Substitutions in a minibinder against a bacterial DUF2442 domain-containing protein

Our target is a bacterial DUF2442 domain-containing protein: MQTTKPLTATGIRTSPAGLTIELENRAISIAWDSCSPRLIGATPEQRCEAALSPGGYGIHWPLLDEDLSIAWLAKQAAIN

We start from this minibinder: SLRRYRLFLPDPDEPINNVVIEVWIDGEPARPVVMSVIGDTVVLRDLDGRLVASFPLSEYREAVERALREGRQTVDVPVPQ

Co-folded model of the target and the binder:
């Protein structure tokens, strides 16, 4: 009976260029165009108000009601 | 009435059984749960093993399909009280 824990982040930062996800030993940067349809069309204010979930599994944008999964974003970044 | 549970989709390359995810329950902070699939039922338990919720696997699959069509990385599942 093994429980699988997905990848989690220790922090996030936003900038005009995109989203940076801080992991234990590295960071991943993703352009806004690669995050989601709602973030592509968002204003800087909407993009900037983002919060990492308490366990680090995802990111919530309250102005957009958008949620992104750290594990999914990391897989997308690895493909590039 | 129904409560809405919002769940992060697990790692797309991993099975969904026995995986830790975070869940939001209407108006409450997100908290970790272990997701398991037992027969045709999805069961969510907290890290201490207490039952948090259960719902049909078919409803979970339908919610996942909707989320993916909308380009989302969470699912909303209504859970009867």
């Amino acid at each position: 009976m093994q429980t699988t824990k997905p990848l989690t982040a220790t922090g996030i930062r936003t900038s005009p260029a995109g989203l940076t996800i801080e992991l234990e030993n590295r960071a991943i940067s993703i352009a806004w165009d690669s995050c989601s349809p709602r973030l592509i069309g968002a204003t800087p204010e909407q993009r900037c108000e983002a919060a990492l979930s308490p366990g680090g599994y995802g990111i919530h944008w309250p102005l957009l009601d958008e949620d992104l999964s750290i594990a999914w974003l990391a897989k997308q970044a690895a493909i590039n | 009435s129904l409560r809405r549970y919002r769940l992060f989709l697990p790692d797309p390359d991993e099975p969904i059984n026995n995986v830790v995810i975070e869940v939001w329950i209407d108006g409450e902070p997100a908290r970790p749960v272990v997701m398991s699939v037992i027969g045709d039922t999805v069961v969510l338990r907290d890290l201490d093993g207490r039952l948090v919720a259960s719902f049909p696997l078919s409803e979970y699959r339908e919610a996942v399909e909707r989320a993916l069509r909308e380009g989302r990385q969470t699912v909303d599942v209504p859970v009867p009280q």

Every structure and every effect on binding here is computed, and none has been tested by experiment.

The first mutant is P12L, and its predicted binding is about equivalent to that of the starting design. In a binder loop, Pro12 rests against the target's Trp72 and Lys75. Leucine finds no lasting partner, and the neighboring Asp13 loses its salt bridge to target Lys75, so these contacts seem dispensable. We keep proline.

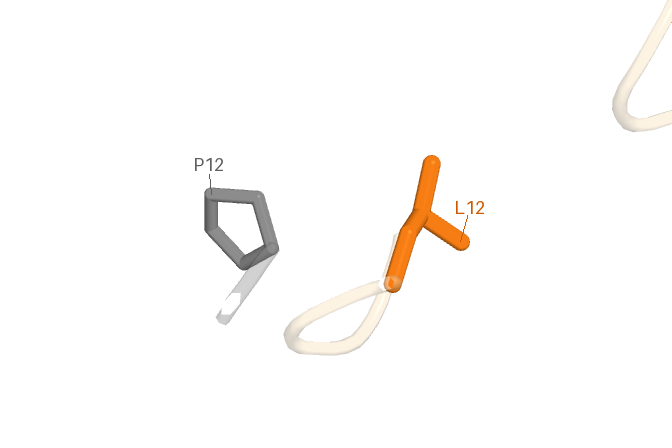
P12L is shown with the old side chain gray and the new one orange; target residues, blue in other close-ups, are too distant to appear. Only one of the repeated predictions is pictured each time, with dashes for its possible hydrogen bonds; the description keeps to bonds found in a majority of the models.

Next come L2K, P12I, D13G and W24I together. In comparison to the starting design, this mutant shows a loss of predicted affinity. Beforehand, binder Leu2 has no stable target contact, Pro12 and Asp13 meet target Lys75, and binder Trp24 grazes target His60. The mutant cannot be placed reliably on the target, so we cannot single out a cause, and we keep none of the substitutions.

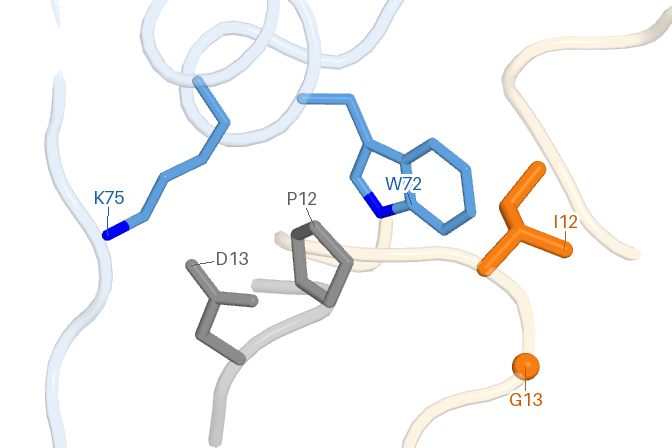
P12I and D13G are overlaid on the earlier pose, beside target Trp72 and Lys75.

Benchmarked against the starting design, the N18H mutant ranks about equally for predicted binding. Asn18, on the binder's second strand, makes a backbone-to-backbone hydrogen bond with target Thr4, and histidine does the same. A main-chain bond can survive a change of side chain, which may explain the tolerance. Asparagine stays.

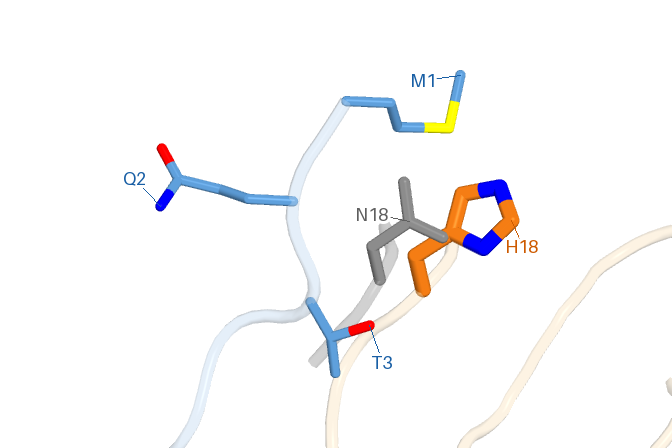
N18H is shown near target Met1, Gln2 and Thr3.

The binder with W24R is predicted to outbind the starting design. On the second strand, tryptophan only brushes the target's His60, whereas arginine lies against His60 and Asp67 and forms a salt bridge with that aspartate. On the binder's first strand, Arg4 gains a salt bridge to target Asp65, and Arg6 a hydrogen bond to its backbone. A flexible, positive side chain seems to suit this acidic patch, and this becomes the best design so far.

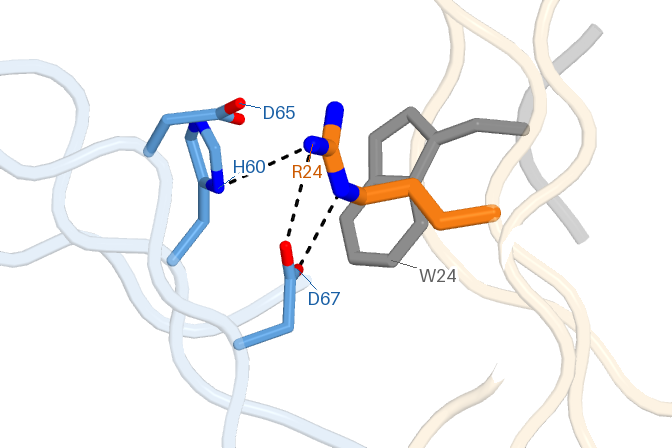
W24R is shown with target His60, Asp65 and Asp67.

With R6N, predicted affinity sinks far below that of the best design so far. The binder's Arg6 forms salt bridges with target Asp65 and Asp67, and with asparagine there, no dependable complex emerges. A short, neutral side chain presumably lacks both the reach and the charge to engage these aspartates. We keep arginine.

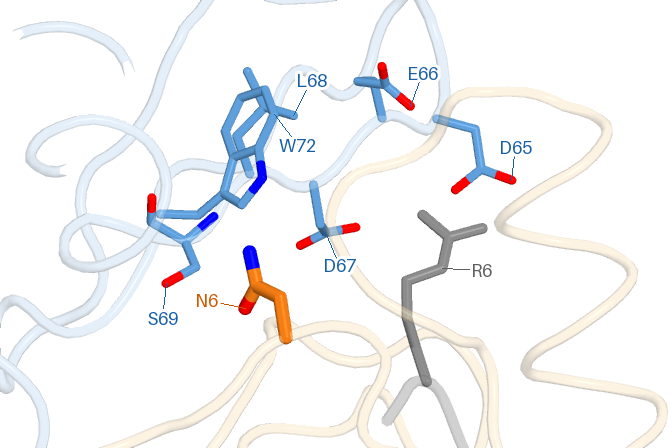
R6N is overlaid on the earlier pose, near target Asp65, Glu66 and Asp67.

For D76V against the best design so far, the prediction is worse binding. Neither aspartate nor valine at this site on the binder's sixth strand holds a contact with the target. Binder Arg4 loses its salt bridge to target Asp65, and binder Arg6 its hydrogen bond there, but the contacts do not explain how the substitution would cause that. Aspartate stays.

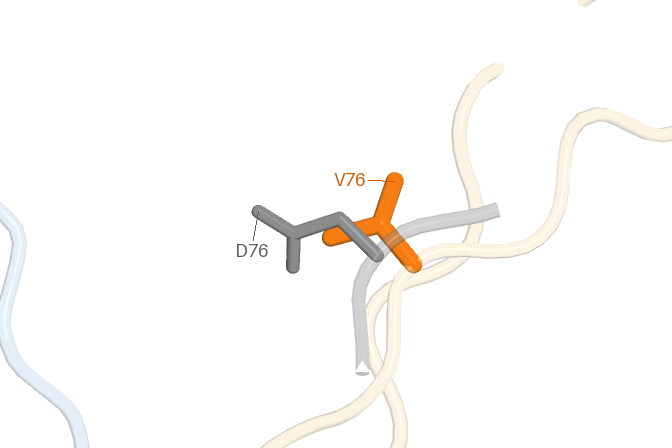
D76V is shown with no target residue near enough to draw.

In comparison to the best design so far, the binder carrying R24L shows a loss of computed affinity. Leucine only skims target Asp67 and cannot form a salt bridge, and the contacts that binder Arg4 and Arg6 gained alongside Arg24 disappear. Simply being smaller than tryptophan is apparently not enough, so we retain Arg24.

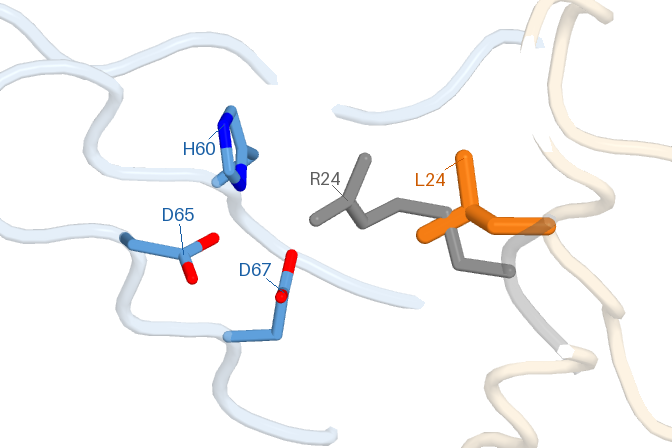
R24L is shown beside target His60, Asp65 and Asp67.

Now we combine R6F, R24H, P29A and A30S. Benchmarked against the best design so far, this mutant ranks lower for predicted binding. The binder shifts, and its Phe6 and His24 make no lasting contact where the arginines had salt bridges. In a binder loop, Ala29 loses proline's packing against target Pro54, which the new Ser30 just grazes. The lost charges are a plausible cause, though not isolated here, and we discard the set.

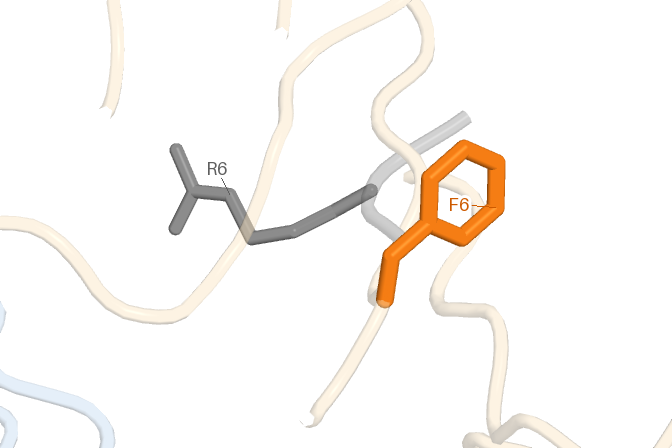
R6F is shown with the old binder overlaid on the new pose and no target residue in range.

The binder with F8A, E22N, R24K and R72L is predicted to underperform the best design so far by a wide margin. Before the change, binder Phe8 lies across target Asp67, Leu68 and Ser69, and binder Glu22 against target Tyr57. The binder's Arg24 and Arg72 pair with target Asp67 and Glu66, respectively. The mutant has no trustworthy placement, so we cannot divide the blame or tell whether lysine alone could replace Arg24. Nothing carries forward.

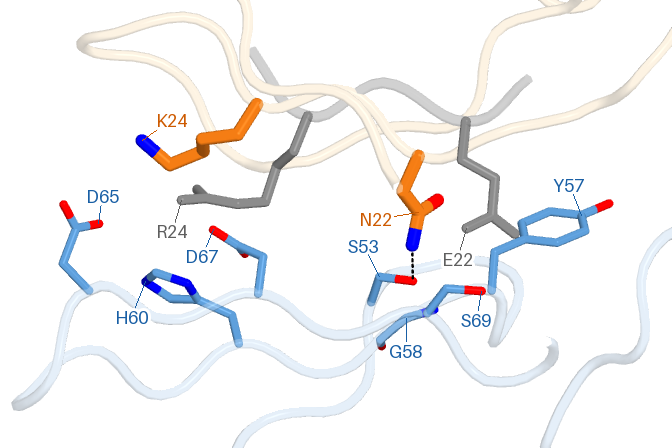
E22N and R24K are shown with target residues including Tyr57, His60 and Asp67.

With L9A, R24W, Q73H and P78E, affinity is expected to fall below that of the best design so far. Binder positions 9 and 78 have no stable target contact before or after. In a binder loop, His73 keeps glutamine's packing against target Leu68 and Trp72 and adds a hydrogen bond to the backbone of Ser69. Binder Trp24, however, loses arginine's hold on target His60 and Asp67, which seems the likeliest cause. We leave these substitutions behind.

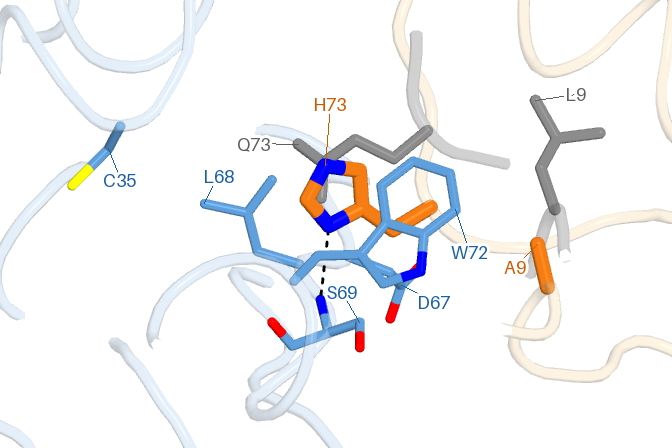
Q73H and L9A are shown with target residues including Leu68, Ser69 and Trp72.

For A30S alone against the best design so far, the prediction is roughly equivalent binding. This loop alanine lightly touches target Ser53, and serine lightly touches both Ser53 and Pro54. The added hydroxyl seems to find little to do, and alanine stays.

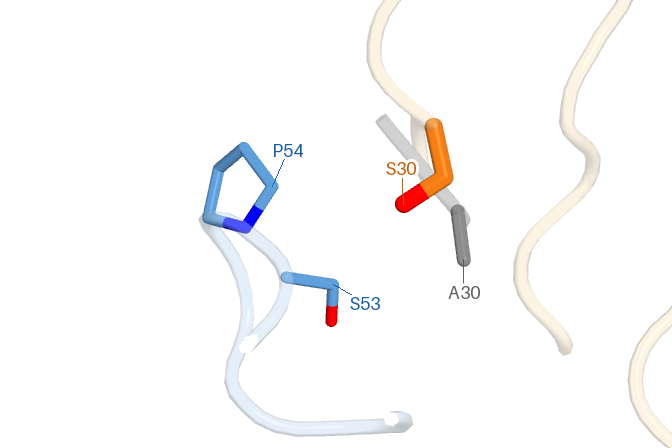
A30S is shown next to target Ser53 and Pro54.

Now consider D11S, G71E, Q73E and T74S, all in binder loops. In comparison to the best design so far, this mutant shows a gain in predicted affinity. Ser11 gives up a salt bridge to target Lys75, and Glu71 brushes target Pro37 where glycine brushed Arg38. Binder position 73 still rests on target Leu68 and Trp72, and position 74 still grazes target Asp67.

Elsewhere, the binder's Arg6 gains packing against target Asp65, its Pro10 meets target Ala71, and its Glu22 hydrogen bonds to the backbone of target Gly58. The binder may be seated better, but the substituted residues' own contacts do not explain the gain. All four substitutions carry forward.

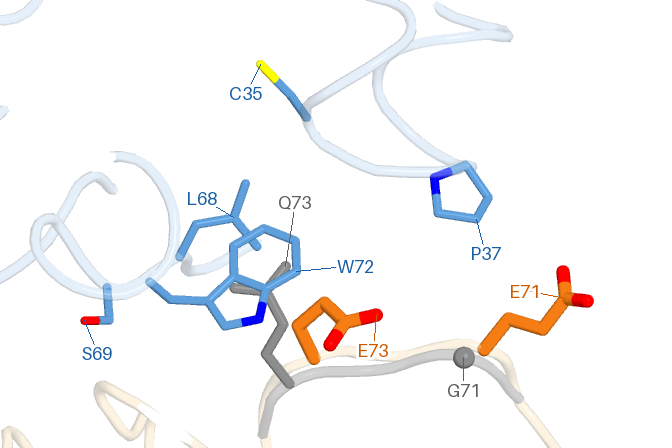
Q73E and G71E are shown with target residues including Pro37, Leu68 and Trp72.

Benchmarked against this new best design, the R6M mutant ranks far lower for predicted binding. Methionine still lies against target Asp67, but the salt bridges to Asp65 and Asp67 are gone, as is the hydrogen bond to the Asp65 backbone. A long side chain alone seems insufficient, which points to arginine's charged tip. We keep Arg6.

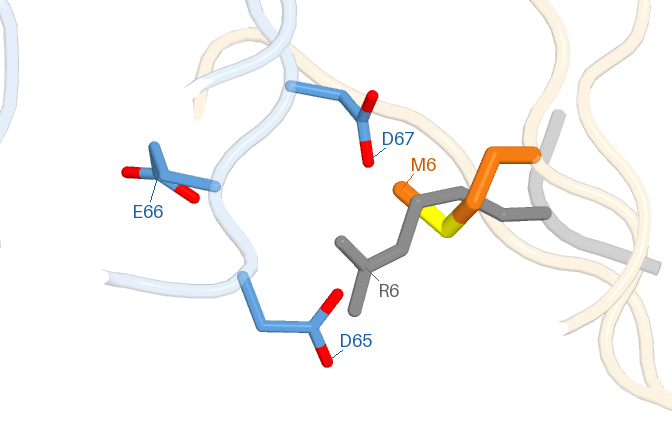
R6M is shown with target Asp65, Glu66 and Asp67.

The binder with S11D, which restores the original aspartate, is predicted to outbind the best design so far. Both serine and aspartate make only glancing contact with target Lys75, although a negative charge may attract that lysine from a distance. Binder Glu73 also gains a salt bridge to target Arg38, while coming close to the like charge of target Glu66. The reason for the gain is uncertain, but we carry Asp11 forward.

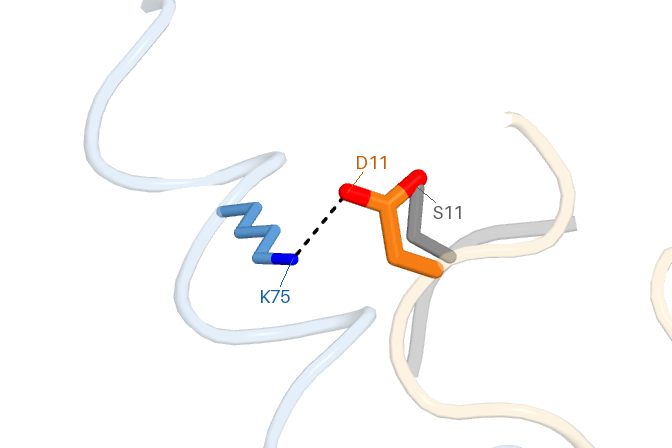
S11D is shown near target Lys75.

With E73Q, predicted affinity stays about level with that of the best design so far. Glutamine gives up the salt bridge to target Arg38, but avoids the like charge of target Glu66, stays against Trp72 and hydrogen bonds to the backbone of Ser69. These changes may roughly cancel, and the binder keeps Glu73.

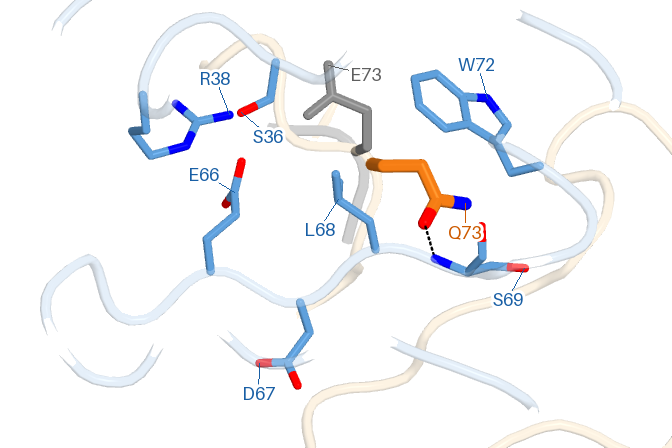
E73Q is shown with target residues including Arg38, Glu66, Ser69 and Trp72.

For R24W alone against the best design so far, the prediction is far worse binding. In this design, binder Arg24 hydrogen bonds to target His60 and forms a salt bridge with Asp67. With tryptophan back, no convincing bound arrangement is found, presumably because a bulky, neutral ring cannot replace those polar interactions. Arginine stays.

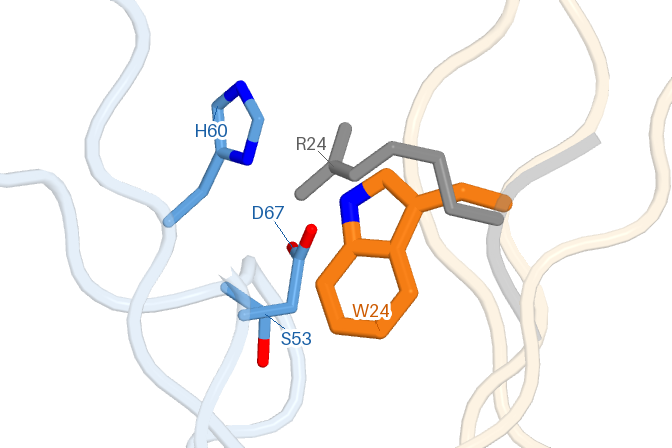
R24W is overlaid on the earlier pose, beside target Ser53, His60 and Asp67.

The best design overall carries W24R, G71E, Q73E and T74S, and is predicted to bind far better than the start. Here is its sequence: SLRRYRLFLPDPDEPINNVVIEVRIDGEPARPVVMSVIGDTVVLRDLDGRLVASFPLSEYREAVERALREERESVDVPVPQ

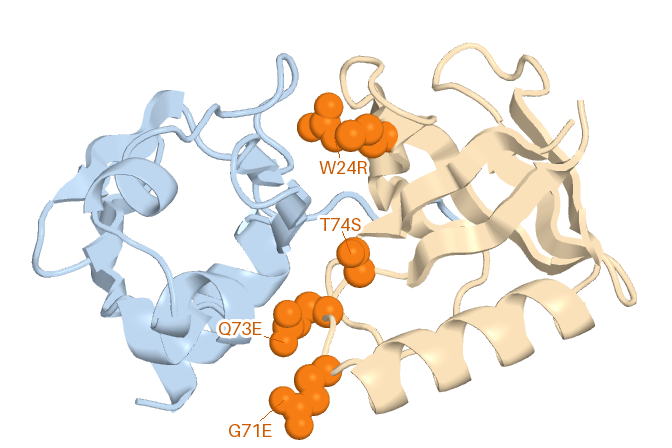
The final complex shows the target in pale blue and the binder in pale orange, with side chains that differ from the start as orange spheres.

So what does this target want from a binder? Above all, the predictions favor arginines at binder positions 6 and 24, facing the acidic strand that carries target Asp65 and Asp67, with binder Arg4 alongside. They also prefer aspartate to serine at binder position 11, near target Lys75. The binder's Glu71, Glu73 and Ser74 are supported only as a group, and glutamine does about as well at position 73.

The rest of the modeled interface includes backbone pairing of binder Asn18 and Val20 with target Thr4, and the ring of binder Phe8 against target Gly58 and Asp67. Binder Glu22 hydrogen bonds to target Ser53 and Gly58, and binder Arg72 pairs with target Glu66. These look worth preserving, although their separate contributions are unknown.

The predictions tolerate leucine at binder position 12, histidine at 18 and serine at 30. They disfavor valine in place of binder Asp76, even though it has no lasting target contact, and most consistently they disfavor trading the binder's Arg6 or Arg24 for an uncharged side chain.